# Tuning a nanobody against Spore-associated protein A

The target is Spore-associated protein A from Xanthomonas.

Target sequence: MLFGLFGLAHAGAARADGCGGNLIDQKPVSIAGERVGELQLYYNSGNGKNCAVFAHLGSTRGKPLVTSVEVYVCKPNRTNCGVWQWDPWWDRDDGTYAYQAGPVRIDGRDKCVQAMGYLDYKGQTGVAVSGVHCR

Starting nanobody, numbered sequentially rather than by an antibody scheme: EVQLVESGGGQVETGGSLRLSCQASGSISDGELHAWFRQRPGKEREFVATIKGAKGRTTYGSSVKGRFTISRDNAKSTVYLQMNSLKPEDTAVYYCYANRLRFFSWGQGTQVTVSS

This is the structural model for those sequences.
Amino acid sequence: MLFGLFGLAHAGAARADGCGGNLIDQKPVSIAGERVGELQLYYNSGNGKNCAVFAHLGSTRGKPLVTSVEVYVCKPNRTNCGVWQWDPWWDRDDGTYAYQAGPVRIDGRDKCVQAMGYLDYKGQTGVAVSGVHCR
Amino acid sequence: EVQLVESGGGQVETGGSLRLSCQASGSISDGELHAWFRQRPGKEREFVATIKGAKGRTTYGSSVKGRFTISRDNAKSTVYLQMNSLKPEDTAVYYCYANRLRFFSWGQGTQVTVSS
């Protein structure tokens, strides 16, 4: 069993517990001056899926903290994901986790997608949102 | 099906103040996360502030801490962003965000323009 992708080392490519594909966006969060988490967004050209995780970093690794990640499709006819979505084109993972939330996945072929995540630590909520990535 | 509608944007001089409102079409819950983000010209959307949980835990981006205040009024289903000591670099489209159990929602944004 692999908790988190070890952020620091490559696991075997065939493992299903992490994101496949290439990293396409990375958004760190800091709390009290420390980089404590990071939203990561991937695209796998082999299966056309986007995949996201929110990884704990630094002092938060190994601490059970409220952590959340989601990935979603933008509405048609726009480049901005700030508009309410009406369809089931999103995936989300919320819980109390020691190393990461996710992976979460969505079909990204011919779509624009965005990811978001957060963690609670030291009485604060660190929040990140990715750019919009279109195929 | 909850819709979020931002209002209160406009033009203001450096040093001025604005209060943004984000009204939800349905009830808001103390257990949910509500946030403001902004997108400055030519930049990616960035975190501004969040309010979360029954006790209203707040967190601010470093560029706005001490100048901006997020709050909520559950009776009006509204989340606010009070923006003081505005600077030209605060010019952006401001977006409201809500994360609920079975869905999330973004507002369509409200423009804030801070002139020199």

All structures and outcomes here are computed, not measured.

## F103Y and F104Y

In the binder's CDR3 loop, Phe103 grazes the target's Arg92, while Phe104 rests against its Tyr72 and Trp90. How would making both tyrosine change the interaction? It is predicted to weaken it, so the starting design remains the reference.

Tyr104 trades the target's Trp90 for Trp84, and the binder's Trp106 loses its hydrogen bond to target Tyr72. An added hydroxyl may suit this aromatic patch poorly, though either swap could be responsible.

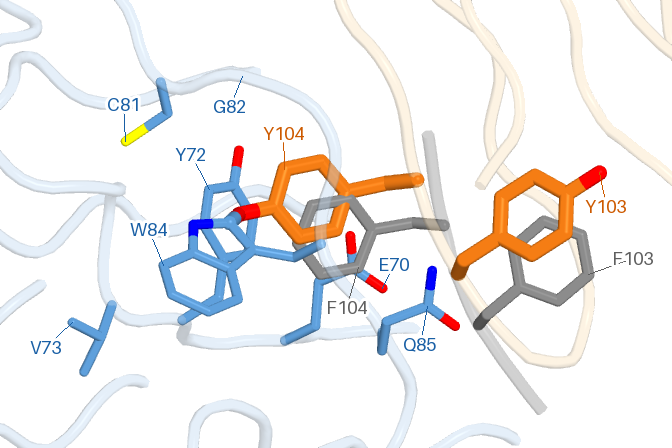
F103Y and F104Y near target Tyr72 and Trp84, with old side chains gray, new ones orange and target residues blue. These views use one predicted model apiece and draw its polar contacts as dashes; the text counts only contacts that most of the models share.

## L33P and L101D

Leu33 in CDR1 lies against the target's Tyr118, and the backbone of Leu101 in CDR3 hydrogen-bonds to its Arg92. In what direction, if any, would proline and aspartate move binding? Sharply downward, the prediction says.

Pro33 still meets Tyr118, but binder positions 100 and 101 both lose their backbone bonds to Arg92. A new salt bridge to that arginine from the binder's Glu32 apparently cannot compensate.

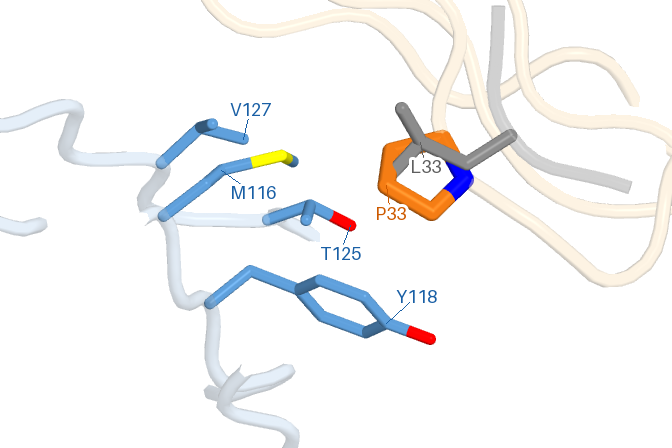
L33P beside target Met116, Tyr118 and Val127.

## F103W

This mutant changes only the binder's Phe103, which skims target Arg92. Is tryptophan a good idea or a bad one? A good one: predicted affinity rises, and this becomes the reference.

Trp103 brushes the target's Trp84, Gln85 and Trp90. A larger ring may suit those aromatic neighbors, but such light contacts do not fully explain the gain.

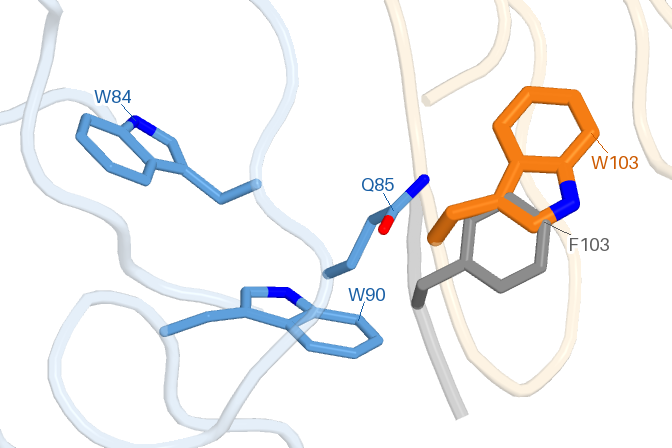
F103W with target Trp84, Gln85 and Trp90.

## L33F and L101R

The binder's Leu33 leans on target Tyr118, and Leu101 now only grazes target Arg92. Do phenylalanine and arginine disrupt the association? No, they are predicted to promote it, and both carry forward.

Phe33 reaches the target's Val127 as well as Tyr118, while Arg101 makes little contact. Broader hydrophobic coverage may outweigh the hydrogen bonds that binder Asn99 loses to target Glu70 and Arg92, but neither swap is tested alone.

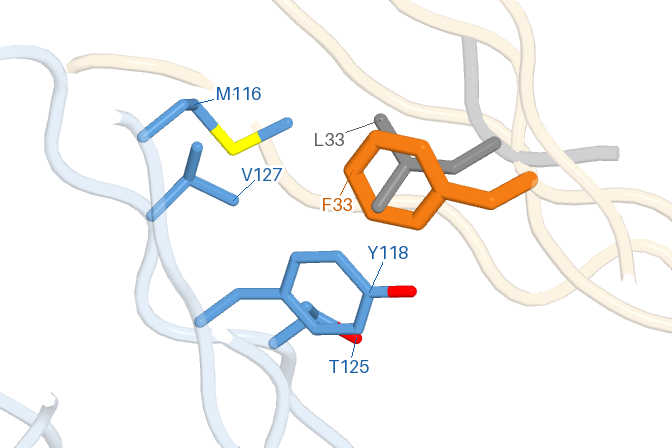
L33F beside target Tyr118 and Val127.

## F33W

The binder's Phe33 spans target Tyr118 and Val127. Suppose it were tryptophan: would this be a poorer binder? Yes, a poorer one by prediction, so Phe33 stays.

Trp33 keeps both partners and adds the target's Met116, so the contacts do not explain the decline. The bulkier ring may simply fit less comfortably.

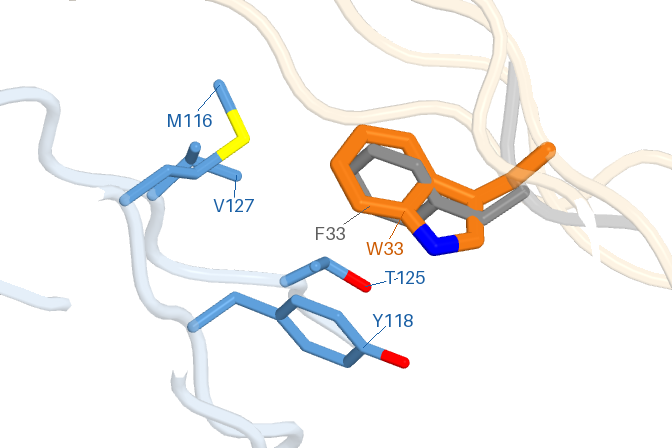
F33W with target Met116, Tyr118 and Val127.

## G31I and R102K

Gly31 in CDR1 has no lasting contact with the target, and Arg102 in CDR3 only skims its Gln85 and Trp90. True or false: with isoleucine and lysine here, the nanobody binds less well than the reference? False; it is predicted to bind better and becomes the new reference.

Ile31 stays off the target, and Lys102 hardly reaches it. Elsewhere, binder Tyr97 gains a hydrogen bond to target Arg92, and framework residues Phe37 and Arg45 settle against target Met116 and Val129, respectively. The benefit is probably indirect, perhaps through loop shape.

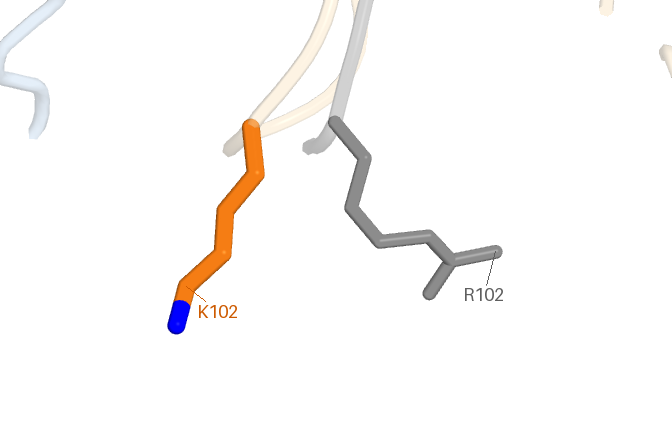
R102K, with no target residue near enough to draw.

## F33V and T59H

The binder's Phe33 sits against target Tyr118, while Thr59 in CDR2 hydrogen-bonds to the backbone of target Thr125. How would valine and histidine change the interaction? They would greatly weaken it, as modelled.

The binder shifts position. Val33 loses touch with the target, and His59 lies along its Gln124 and Thr125 without the hydrogen bond. Either lost anchor could account for the drop.

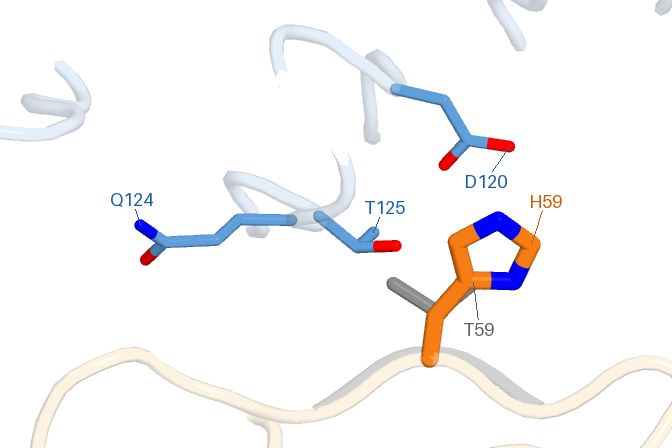
T59H near target Asp120, Gln124 and Thr125, with the old binder laid onto the new pose.

## F33W and W103S

The binder's Phe33 contacts target Tyr118, and Trp103 now brushes target Arg92. Which way, if any, would tryptophan at 33 and serine at 103 move binding? Steeply downward, by prediction.

Trp33 adds contact with target Val127 and Ser103 remains peripheral, but binder Tyr97 loses its bond to Arg92. Earlier single swaps favor Phe33 and Trp103, so both changes plausibly contribute.

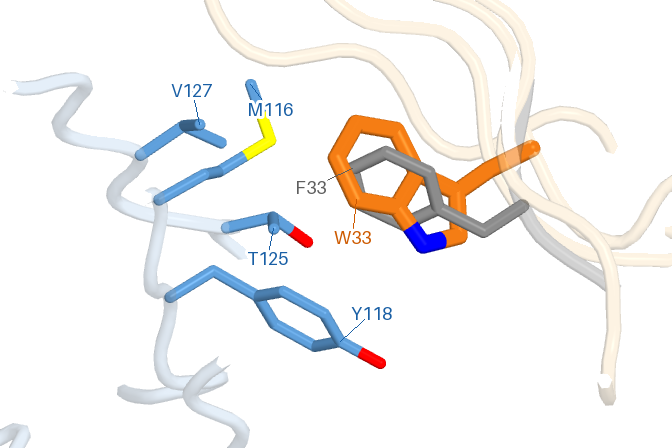
F33W beside target Tyr118 and Val127.

## T59I and Y97F

The binder's Thr59 bonds to the backbone of target Thr125. Tyr97 in CDR3 hydrogen-bonds to the target's Glu70 and Arg92 and rests on its Met116. Are isoleucine and phenylalanine a good idea? A bad one; predicted binding drops steeply.

This mutant cannot be placed reliably on the target, so its contacts are unknown. Each swap removes a hydroxyl from a hydrogen-bonding residue, which is a likely cause.

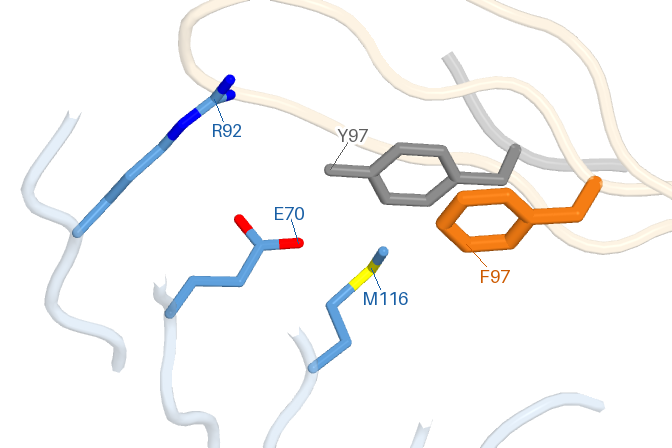
Y97F with target Glu70, Arg92 and Met116.

## R100Y and S105I

In CDR3, Arg100 lightly touches target Arg92, and Ser105 skims target Trp84 and Gln85. Do tyrosine and isoleucine disrupt the association? Yes, severely, according to the prediction.

Tyr100 finds no stable partner, and Ile105 only grazes target Val83 and Gln85. Arg92 now bonds to the binder's Asn99 instead of its Tyr97, suggesting an unhelpful rearrangement of the loop.

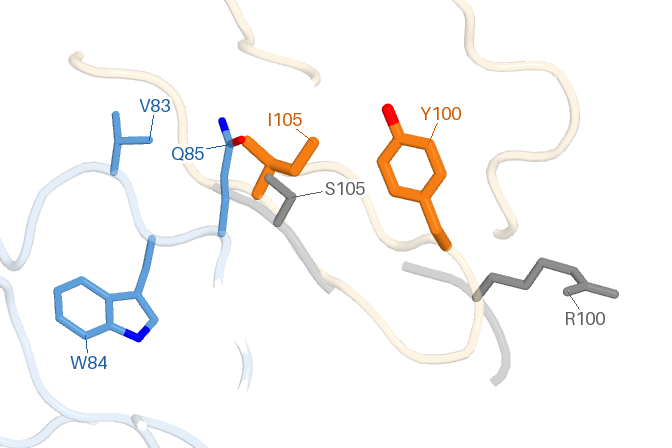
R100Y and S105I with target Val83, Trp84 and Gln85.

## T58D and R101K

Thr58 in CDR2 brushes target Gln124, and the backbone of binder Arg101 bonds to target Arg92. Suppose they were aspartate and lysine: would the binder be poorer? Yes, it is expected to be.

Asp58 sits clear of the target and Lys101 keeps the backbone bond. The cost may lie elsewhere, as binder Phe37 leaves target Met116 and binder Tyr97 loses its Arg92 bond.

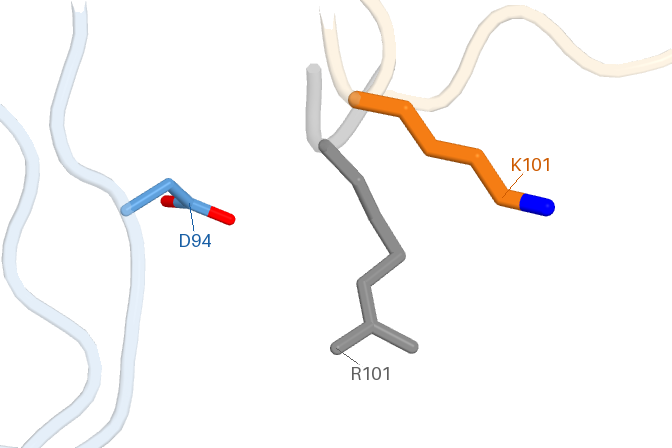
R101K near target Asp94.

## T58A

Here the binder's Thr58, in marginal contact with target Gln124, becomes alanine. True or false: it no longer binds as well as the reference? False; predicted binding is about the same, and the reference is kept.

Ala58 makes no lasting contact, while neighboring Arg57 gains a hydrogen bond to the backbone of target Gly123. The threonine seems to contribute little.

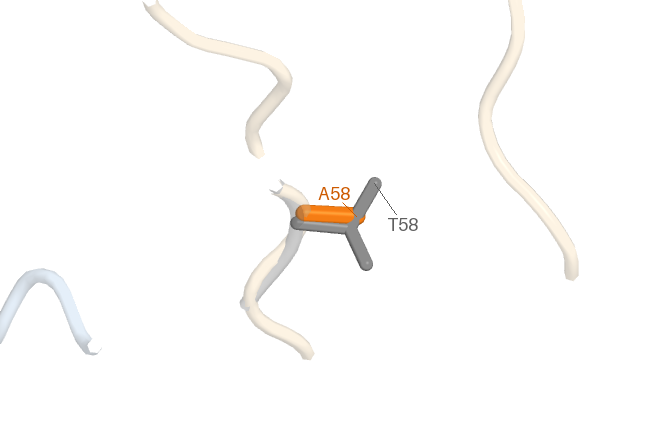
T58A, with no target residue close enough to show.

## T58I and Y97V

The binder's Thr58 grazes target Gln124, whereas Tyr97 engages target Glu70, Arg92 and Met116. How would isoleucine and valine change the interaction? They are predicted to weaken it greatly.

Ile58 has no partner, and Val97 retains only a faint touch on Met116. Since position 58 tolerates alanine, losing tyrosine's ring and hydrogen bonds is the likelier cause.

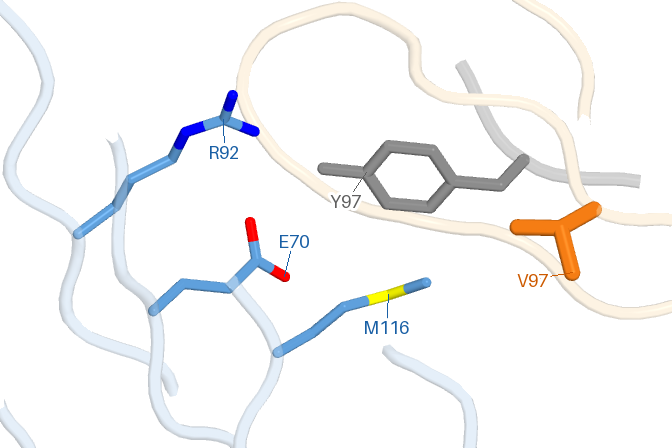
Y97V with target Glu70, Arg92 and Met116.

## E32R and R101L

Glu32 in CDR1 has no regular target partner, and binder Arg101 bonds through its backbone to target Arg92. In what direction would arginine at 32 and leucine at 101 move binding? Downward, as computed.

Leu101 keeps the backbone bond. Arg32 forms a salt bridge with target Asp94 but also approaches the positively charged Arg92, which loses its bond to binder Tyr97. Repulsion may outweigh the new attraction.

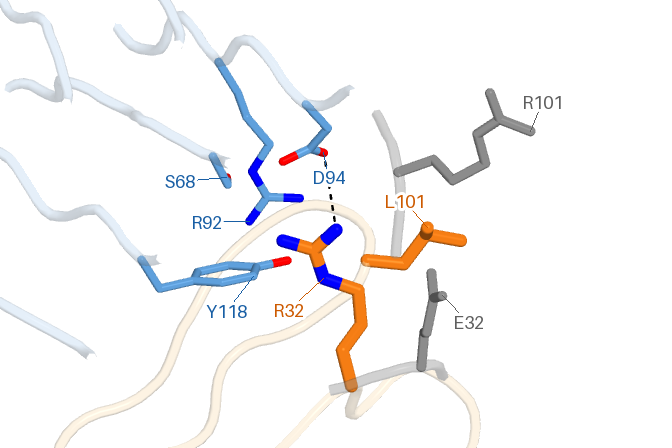
E32R and R101L near target Arg92, Asp94 and Tyr118.

## N99G

Asn99 in CDR3 lies against the target's Arg92 and hydrogen-bonds to its Tyr118. Is glycine a good or bad idea? A bad one; modelled binding drops.

Gly99 scarcely reaches Arg92, the Tyr118 bond is gone, and binder Tyr97 loses its Arg92 bond too. New contacts, including a backbone bond from binder Trp103 to Arg92, apparently fall short. Glycine may also loosen the loop.

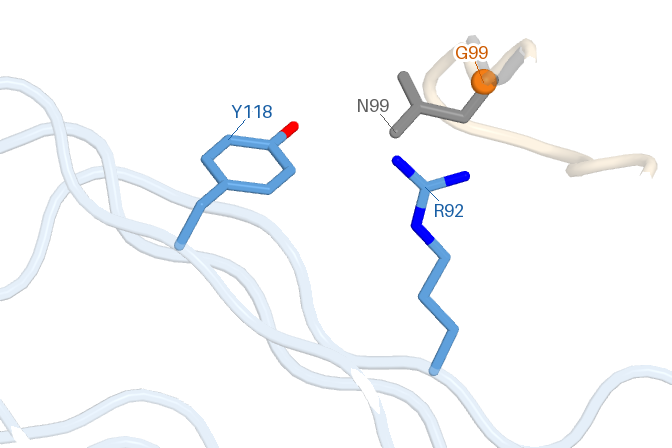
N99G with target Arg92 and Tyr118.

## F33L and T59N

The binder's Phe33 rests on target Tyr118, and Thr59 holds the backbone of target Thr125. Do leucine and asparagine disrupt the association? Yes, the predicted disruption is large.

Both contacts survive, and Asn59 also meets target Gln124, although binder Arg45 leaves target Val129. These changes do not explain so large a loss; exact side-chain shape may matter.

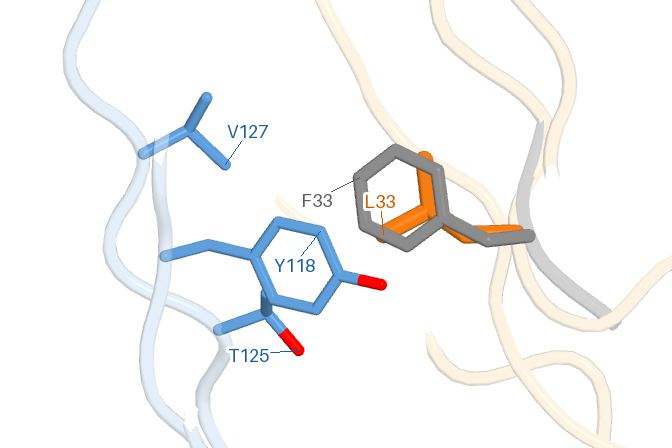
F33L beside target Tyr118, Thr125 and Val127.

## F33W and K102R

The binder's Phe33 touches target Tyr118, and Lys102 skims target Trp90 and Arg92. Suppose tryptophan and arginine were present: would this be a poorer binder? Yes, a far poorer one by prediction.

Trp33 spreads onto target Met116 and Val127, while Arg102 stays peripheral. The binder's Lys52 and Tyr97 fit less closely against target Asp120 and Glu70, respectively. The large ring may again be awkward, and undoing R102K may add to the cost.

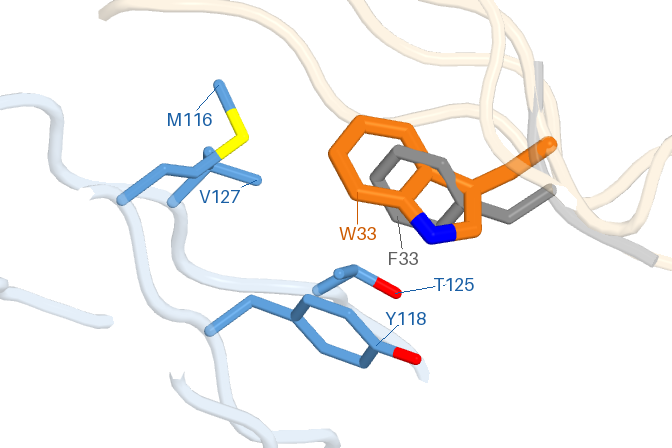
F33W with target Met116, Tyr118 and Val127.

## The resulting design

The best design combines G31I, L33F, L101R, R102K and F103W. It is predicted to bind far better than the start, with a confidently modelled interface.

Final sequence: EVQLVESGGGQVETGGSLRLSCQASGSISDIEFHAWFRQRPGKEREFVATIKGAKGRTTYGSSVKGRFTISRDNAKSTVYLQMNSLKPEDTAVYYCYANRRKWFSWGQGTQVTVSS

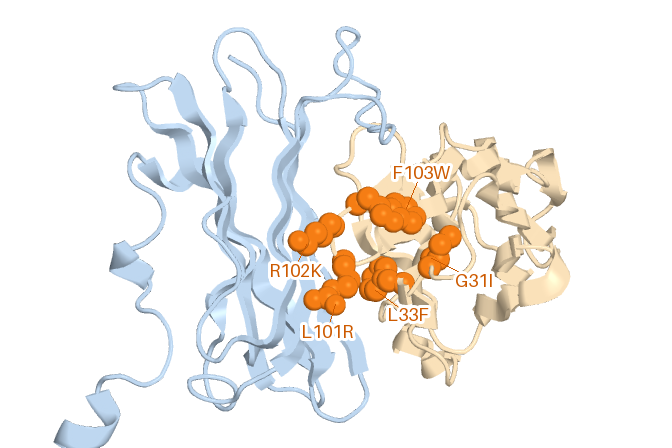
The final complex, with the target pale blue, the binder pale orange and changed side chains as orange spheres.

## What this target wants

The predictions favor a binder that meets the target's strands with aromatic rings and well-placed hydrogen bonds. Binder Tyr97 offers both, bonding to target Glu70 and Arg92 while covering Met116, and many losing mutants give up its Arg92 bond. Position 99 favors asparagine over glycine. Position 59 appears to prefer threonine, though it is only ever changed in pairs. At 33, against target Tyr118, phenylalanine fares best: tryptophan loses even alone, and mutants with smaller residues also trail.

Unchanged binder residues supply much of the remaining interface, so alternatives there are untested. Phe37 and Phe47 cover the hydrophobic patch around target Val127, Phe104 and Trp106 meet target Tyr72, and Glu44 and Lys52 form salt bridges with target Lys27 and Asp120, respectively.

At the binder's margins, the predictions favor tryptophan at 103 and the Ile31 and Lys102 pair, and they tolerate alanine at 58. They argue against stripping hydrogen-bonding groups from the interface, putting tyrosines at both 103 and 104, and possibly crowding target Arg92 with positive charge from binder position 32. Extra contacts alone do not ensure better predicted binding.